# Editing a minibinder against an OB-fold protein

The target was an OB-fold domain-containing protein from Sphingomonadaceae.

Target sequence: MDDAQGLSPIAAGLWAEGPPPRLIGGRKANGEIVFPLPDEPLQPLERVELSPTGTLWSWTSQEFQPKPPFSGPEPFEPFLLGYIELANEVIVESRIVGTSIDRLKLGMPMRLVIVAFDDHRSTYAFRPEQPA

Starting binder: MKKEYRVEVTLRDAEDGEQFMNIYLSARSAEEAVRDAERVLEWTLENYGMGDYDEIEIRAVELN

Co-folded model of the target and the binder:
Amino acid sequence: MDDAQGLSPIAAGLWAEGPPPRLIGGRKANGEIVFPLPDEPLQPLERVELSPTGTLWSWTSQEFQPKPPFSGPEPFEPFLLGYIELANEVIVESRIVGTSIDRLKLGMPMRLVIVAFDDHRSTYAFRPEQPA
Amino acid sequence: MKKEYRVEVTLRDAEDGEQFMNIYLSARSAEEAVRDAERVLEWTLENYGMGDYDEIEIRAVELN
């Protein structure tokens, strides 16, 4: 099994280790949730661990290398982006893994996973909660 | 009642040409689909540093 074990997070403070792993957001005084939790917020935010599951609210695929200032691996490979609604919390943008474009369905259940970003770093992604 | 849309986005830069992206989502009308897709586009442009564009065209196509 190939996982993210032994890799350094792409950025500190994006998720809490599991089980299950959870994204780390901030709650405003009015109850609104933001992700990620900023390092230097302009207002007090309560640290909150977000739901490890959500639903696919929207998706797109990046089929072309974005023009500068985009910085990414070369050669470019198309990737799937999802917009995952964490109920009563927030919508988060994430890569989608573990599936293919023809299996995506709006509203499908999605689960947070930690995956390799490259040989040295890990990042978060979402995948279908059950295999297609 | 919600319907599924493909929202077609054209991003133009006078010097560098056009890029295209399709955003898939459910909405109750084409107008709602465009509004939601604008939020998606803002997230994507902000998070991926895709640069500035001179013109952005957005149209929603209802999927059957």
């Amino acid at each position: 099994m190939d996982d993210a074990q032994g890799l350094s997070p792409i950025a500190a403070g994006l998720w809490a280790e599991g089980p299950p792993p959870r994204l780390i957001g901030g709650r405003k005084a009015n109850g609104e949730i933001v992700f990620p939790l900023p390092d230097e917020p302009l207002q007090p935010l309560e640290r909150v661990e977000l739901s490890p599951t959500g639903t696919l609210w929207s998706w797109t695929s990046q089929e072309f290398q974005p023009k500068p200032p985009f910085s990414g691996p070369e050669p470019f490979e198309p990737f799937l982006l999802g917009y995952i609604e964490l109920a009563n919390e927030v919508i988060v943008e994430s890569r989608i893994v573990g599936t293919s474009i023809d299996r995506l369905k709006l509203g499908m259940p999605m689960r947070l996973v930690i995956v390799a970003f490259d040989d040295h770093r890990s990042t978060y992604a979402f995948r279908p909660e059950q295999p297609a | 009642m919600k319907k599924e849309y493909r929202v077609e986005v054209t991003l133009r830069d006078a010097e560098d040409g056009e890029q295209f992206m399709n955003i898939y989502l459910s909405a109750r009308s084409a107008e709602e689909a465009v509004r939601d897709a604008e939020r998606v586009l803002e997230w994507t442009l902000e998070n991926y540093g895709m640069g500035d564009y001179d013109e952005i065209e957005i149209r929603a196509v209802e999927l059957n």

All structures and changes in binding described here came from computation, not from experiment.

## Mutant 1: F20Y, M21K, N47D

The starting binder was the first template. On its second strand, Phe20 grazed target Phe64 and Met21 rested against target Thr60, while helical Asn47 hydrogen-bonded to target Glu93. Engineered into the template, F20Y, M21K and N47D tightened predicted binding, and this mutant became the template.

Lys21 hydrogen-bonded to target Gln62, Tyr20 remained peripheral, and Asp47 sat near the like-charged Glu93. The new bond may have outweighed that repulsion, but no edit was tested alone.

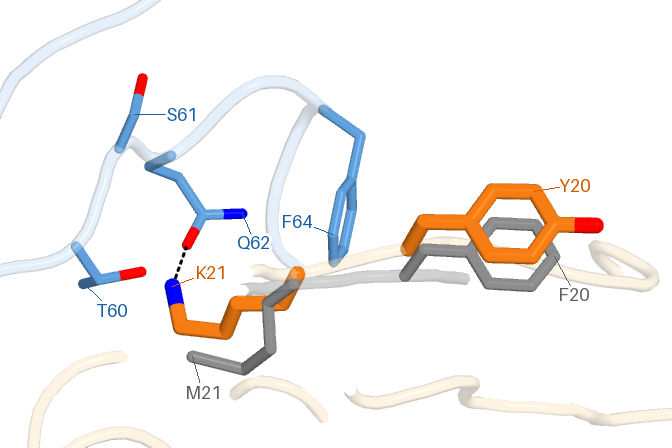
M21K and F20Y near target Thr60, Gln62 and Phe64, with old side chains gray, new ones orange and target residues blue. Only one of the repeated predictions is pictured each time, with dashes for its possible hydrogen bonds; the text counts only contacts that most of the models share.

## Mutant 2: E4D, Y48S

Binder Glu4, on the first strand, touched target Leu106, and helical Tyr48 nestled among target Phe70, Phe79 and Leu81. Modelling suggested that E4D with Y48S did not affect recognition of the target, so the template stayed.

Asp4 still reached Leu106. Ser48 met target Lys67 instead of the hydrophobic cluster, and binder Asp52 lost a backbone hydrogen bond to that lysine. The contacts did not explain why removing the ring cost so little.

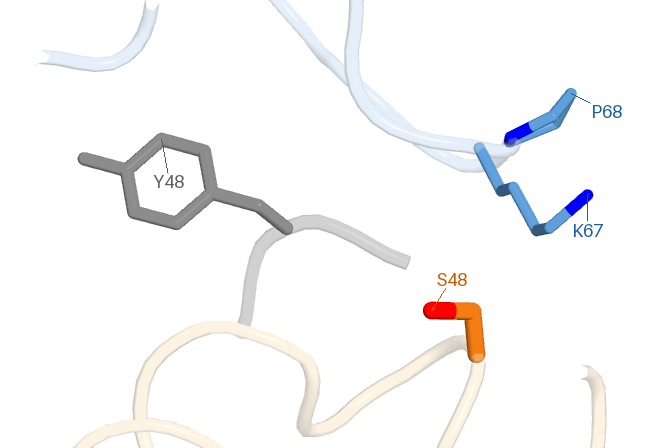
Y48S near target Lys67 and Pro68, with the old binder overlaid on the new pose.

## Mutant 3: D16E, Q19R, Y24E

Binder loop residue Asp16 skimmed target Lys67. On the second strand, Gln19 leaned on target Phe64, while Tyr24 lay against target Trp59 and made backbone hydrogen bonds with it and Ser58. After D16E, Q19R and Y24E, the binder was predicted to hold on about as tightly as the template, which was retained.

Glu16 settled against Lys67, and Arg19 and Glu24 preserved the earlier contacts. Backbone bonding needs no particular side chain, which probably explained the tolerance at position 24.

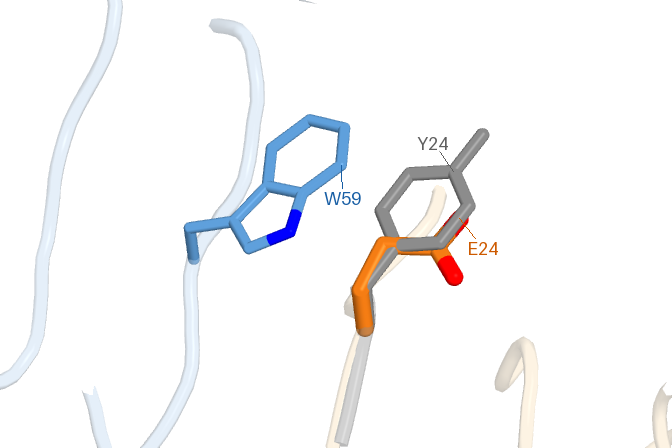
Y24E beside target Trp59.

## Mutant 4: Y53H

Tyr53, in the loop after the binder's helix, lay against target Lys67. Y53H left computed binding essentially unchanged and was not kept.

His53 found no lasting contact, and binder Asp52 lost its backbone bond to Lys67, suggesting that these loop contacts contributed little.

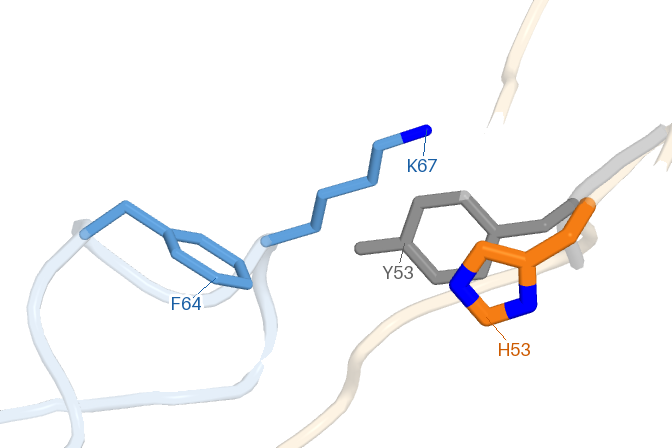
Y53H near target Phe64 and Lys67.

## Mutant 5: R39S, W43M

On the binder's helix, Arg39 brushed target Trp57, and Trp43 covered target Tyr83 and Ile91. The R39S/W43M mutant was a stronger predicted binder than the template and replaced it.

Ser39 made no stable contact and Met43 touched only Tyr83, but binder Thr44 gained a backbone hydrogen bond to target Glu93, against which binder Asp47 now rested. Smaller side chains may have let the helix settle better, though neither edit could be credited alone.

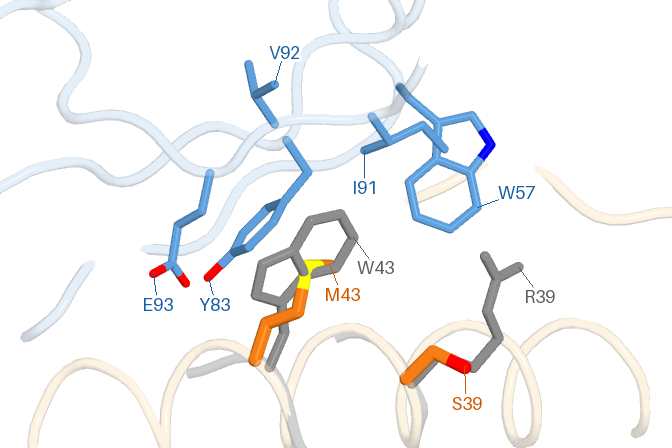
W43M and R39S near target Trp57, Tyr83, Ile91 and Glu93.

## Mutant 6: D16E

Binder Asp16 only just reached target Lys67 from its loop. Introduced alone into the template, D16E preserved predicted binding and was not carried forward.

The longer Glu16 lay against Lys67, but a contact between two flexible side chains probably offered little.

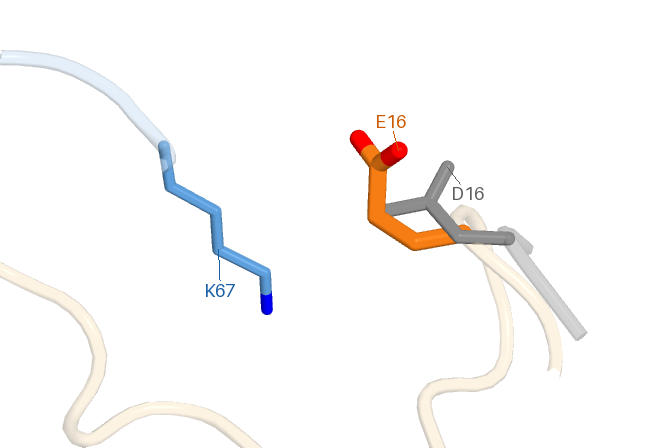
D16E beside target Lys67.

## Mutant 7: T44I

Thr44, on the binder's helix, hydrogen-bonded to target Tyr83 and Glu93. The model suggested that T44I made no real difference to recognition, and the template stood.

Ile44 traded those bonds for nonpolar contact with target Leu81 and Tyr83, while binder Asp47 no longer rested on Glu93. The gains and losses plausibly cancelled.

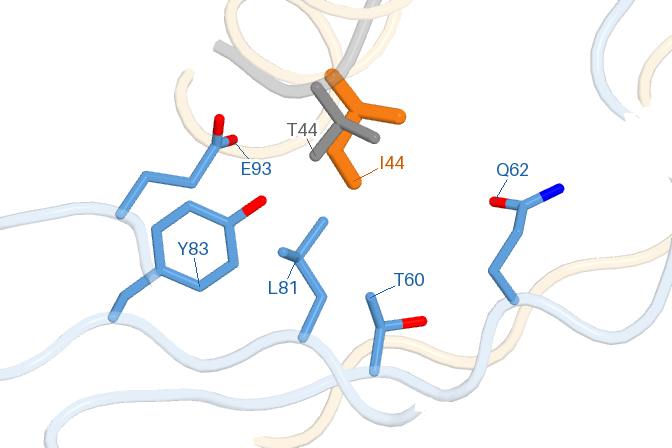
T44I among target Thr60, Gln62, Leu81, Tyr83 and Glu93.

## Mutant 8: G49D

Gly49, just past the binder's helix, lightly touched target Lys67, Pro68 and Pro69. After G49D, the modelled grip was about as tight as the template's, so glycine stayed.

Asp49 met target Pro66 and hydrogen-bonded to the Lys67 backbone. Binder Asp16 gained a salt bridge to Lys67, but binder Met50 left target Phe64, apparently an even exchange.

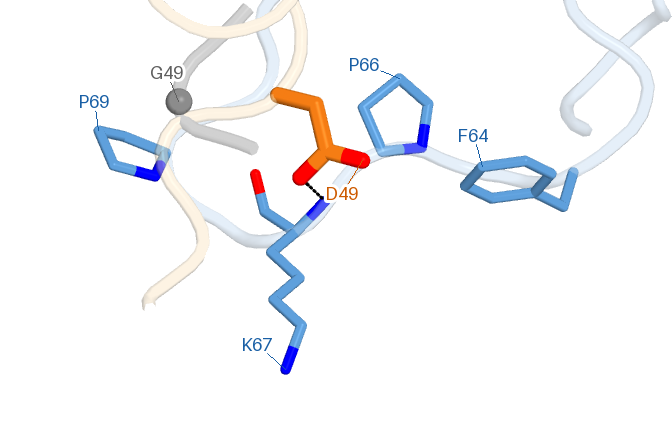
G49D near target Phe64, Pro66, Lys67 and Pro69.

## Mutant 9: L25E, G49N, Y53H

Leu25, on the binder's second strand, sat against target Ser58, while binder Gly49 and Tyr53 bordered target Lys67. Together, L25E, G49N and Y53H greatly weakened predicted binding and were discarded.

No reliable bound structure emerged, so new contacts could not be assigned. Because Y53H and another edit at position 49 had been tolerated, suspicion fell on replacing hydrophobic Leu25 with a charge, although that edit was not isolated.

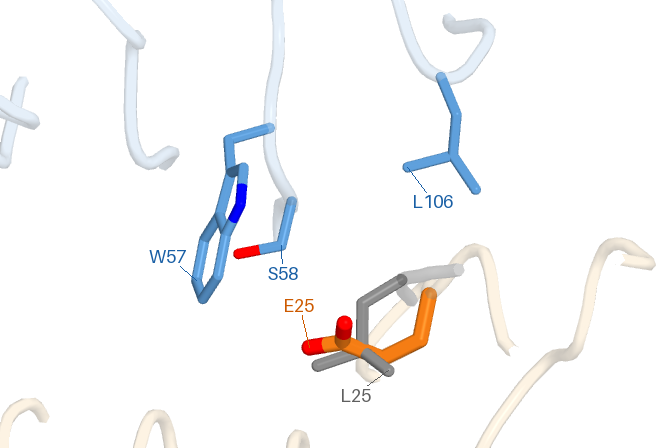
L25E with target Trp57, Ser58 and Leu106.

## Mutant 10: K21E

Lys21, on the binder's second strand, hydrogen-bonded to target Gln62. The K21E mutant was predicted to be a far weaker binder than the template and was dropped.

Glu21 still bonded to Gln62 and also touched target Thr60, and binder Asp16 gained a salt bridge to target Lys67, so the contacts did not explain the loss. Charge reversal was a plausible cause, since this region of the target included the acidic Glu63 and Glu93.

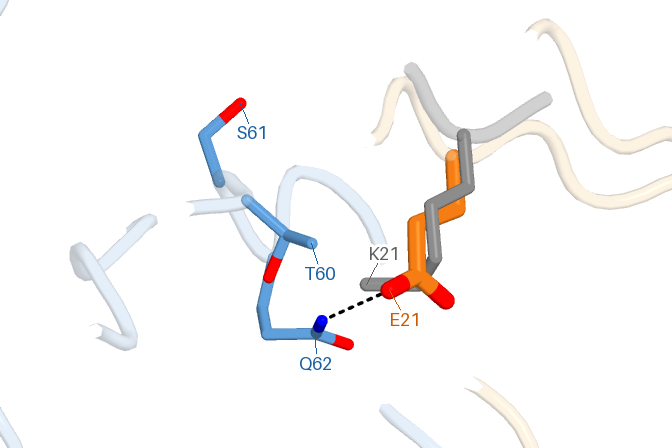
K21E beside target Thr60, Ser61 and Gln62.

## Mutant 11: E4D, D13P, K21L

Binder Glu4 touched target Leu106, loop residue Asp13 formed a salt bridge with target Lys67, and Lys21 bonded to target Gln62. Built into the template, E4D, D13P and K21L loosened predicted binding and were set aside.

Asp4 kept its contact, Pro13 lost the salt bridge, and Leu21 touched Gln62 without bonding. Binder Tyr20 and Asn22 formed backbone bonds with target Glu63 and Ser61, while Asn22 lost its bond to target Thr60 and binder Thr44 its bonds to target Glu93. The lost polar contacts may have mattered, but no single edit could be blamed.

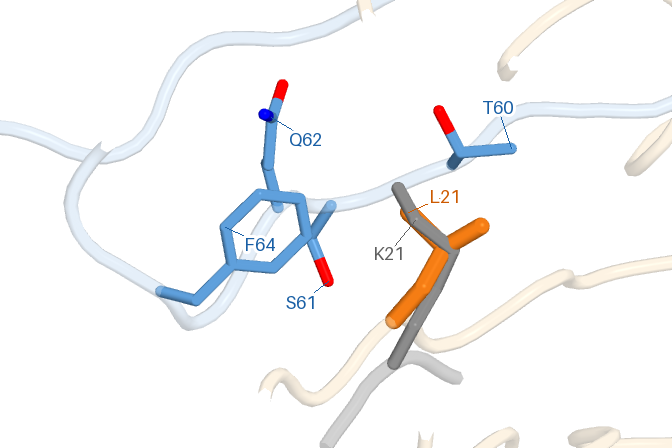
K21L near target Thr60, Ser61, Gln62 and Phe64.

## Mutant 12: T44W

The template's helix still carried Thr44, hydrogen-bonded to target Tyr83 and Glu93. Modelling indicated that T44W enhanced recognition of the target, and this mutant became the template.

Trp44 kept the backbone bond to Glu93, lay against target Gln62 and Phe64, and hydrogen-bonded to Gln62. Target Lys67 gained a salt bridge with binder Asp16 and a backbone bond with binder Tyr48, although binder Asp47 and Met50 lost some packing. The large indole probably succeeded by combining nonpolar surface with a hydrogen bond, which isoleucine's side chain could not do.

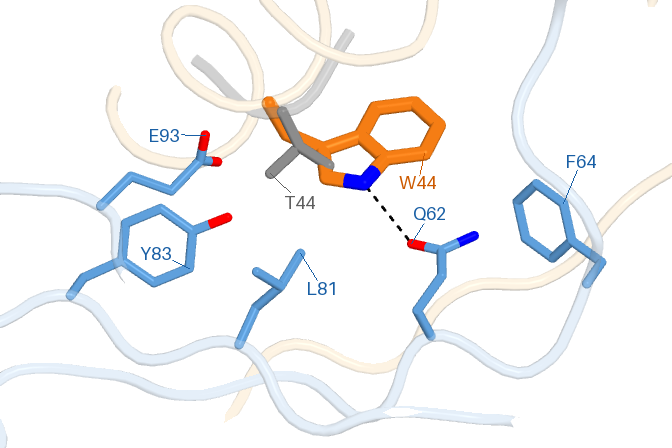
T44W among target Gln62, Phe64, Leu81, Tyr83 and Glu93.

## Mutant 13: W44K

Binder Trp44 linked the helix to target Gln62, Phe64 and Glu93. After W44K, the binder was expected to hold on more loosely than the template, so tryptophan remained.

Lys44 found no steady partner, and binder Tyr48 lost its backbone bond to target Lys67. Binder Asp47 no longer sat close to Glu93, but that relief apparently could not compensate for losing the ring.

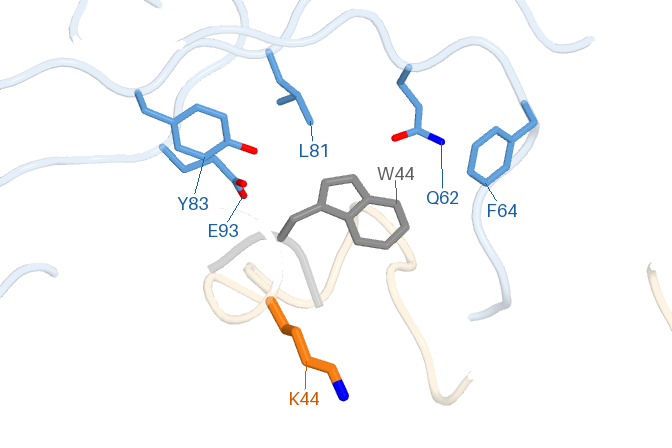
W44K among target Gln62, Phe64, Leu81, Tyr83 and Glu93.

## Mutant 14: Y24F, M43W

Binder Tyr24 paired with the target strand at Ser58 and Trp59, and helical Met43 touched target Tyr83. Y24F with M43W left predicted binding about the same, and neither was adopted.

Phe24 kept the strand contacts, and Trp43 regained target Ile91. This hinted that methionine itself had not driven the gain in mutant 5, although the surrounding sequence now differed.

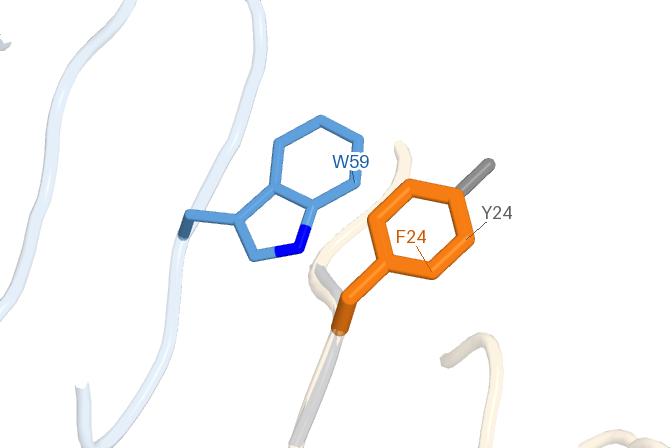
Y24F beside target Trp59.

## Mutant 15: N22Y, I23K, L25N

Along the binder's second strand, Asn22 made a backbone hydrogen bond to target Thr60, Ile23 skirted target Ser58 through Thr60, and Leu25 rested on Ser58. The N22Y/I23K/L25N mutant was a much weaker predicted binder than the template and was rejected.

The binder could not be placed on the target with confidence. Making hydrophobic Ile23 and Leu25 polar may have destabilized this strand or the binder's core, though the three edits could not be separated.

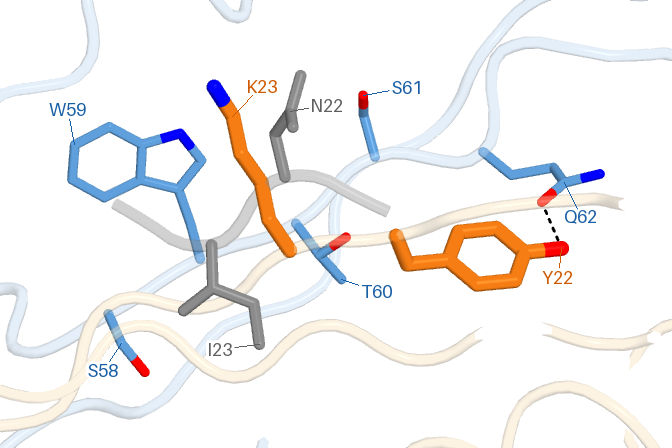
I23K and N22Y with target Ser58 through Gln62.

## Mutant 16: Y24F, D52W

Binder Tyr24 lay along target Ser58 and Trp59, while loop residue Asp52 grazed target Lys67. Added to the template, Y24F and D52W preserved computed binding and were not kept.

Phe24 again maintained the strand contacts. Trp52 lay against target Lys67 and Pro68 and hydrogen-bonded to the Pro68 backbone, but extra contact with this loop seemed to add little.

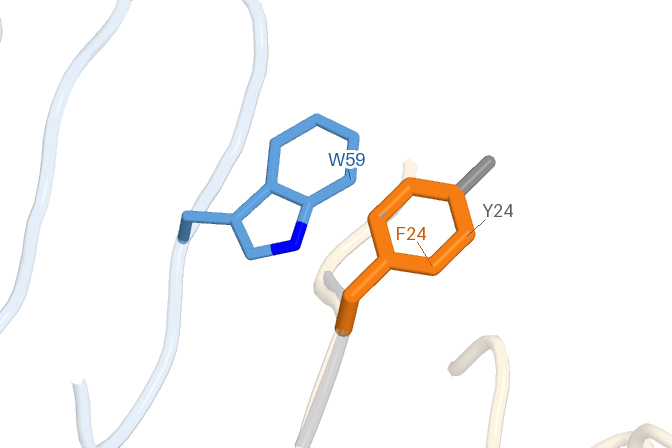
Y24F next to target Trp59.

## What the target wants from a binder

The best design was mutant 12, which carried F20Y, M21K, R39S, W43M, T44W and N47D. It was predicted to bind far better than the starting binder, with a confidently modelled interface.

Final binder: MKKEYRVEVTLRDAEDGEQYKNIYLSARSAEEAVRDAESVLEMWLEDYGMGDYDEIEIRAVELN

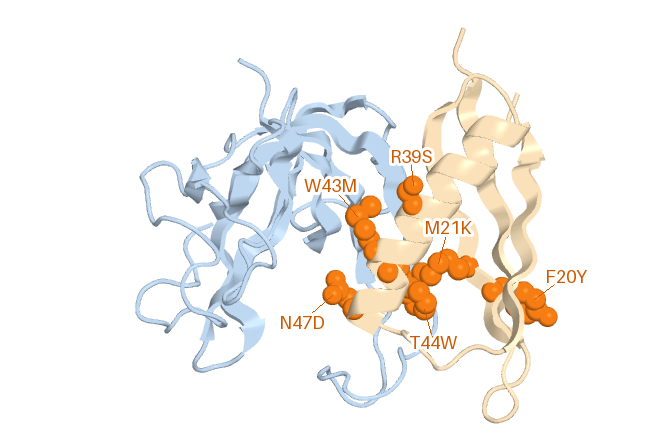
The final complex, with the target pale blue, the binder pale orange and side chains that differ from the start as orange spheres.

The predictions favored a binder strand paired through its backbone with target Ser58 to Thr60. On that strand, lysine fared best at position 21, bonding to target Thr60 and Gln62 in the final complex. Positions 23 and 25 probably needed to remain hydrophobic, whereas position 24 accepted tyrosine, phenylalanine or glutamate.

On the binder's helix, the clearest preference was for tryptophan at position 44, reaching target Gln62 and Phe64. Binder Asp36 and Val40 covered target Trp57 but were never varied, and either methionine or tryptophan served at position 43. Extra contacts from the binder's loops around target Lys67 brought no predicted gain by themselves.

The predictions argued against glutamate at binder position 21 and lysine at 44 and, less certainly, against polar replacements for Ile23 and Leu25.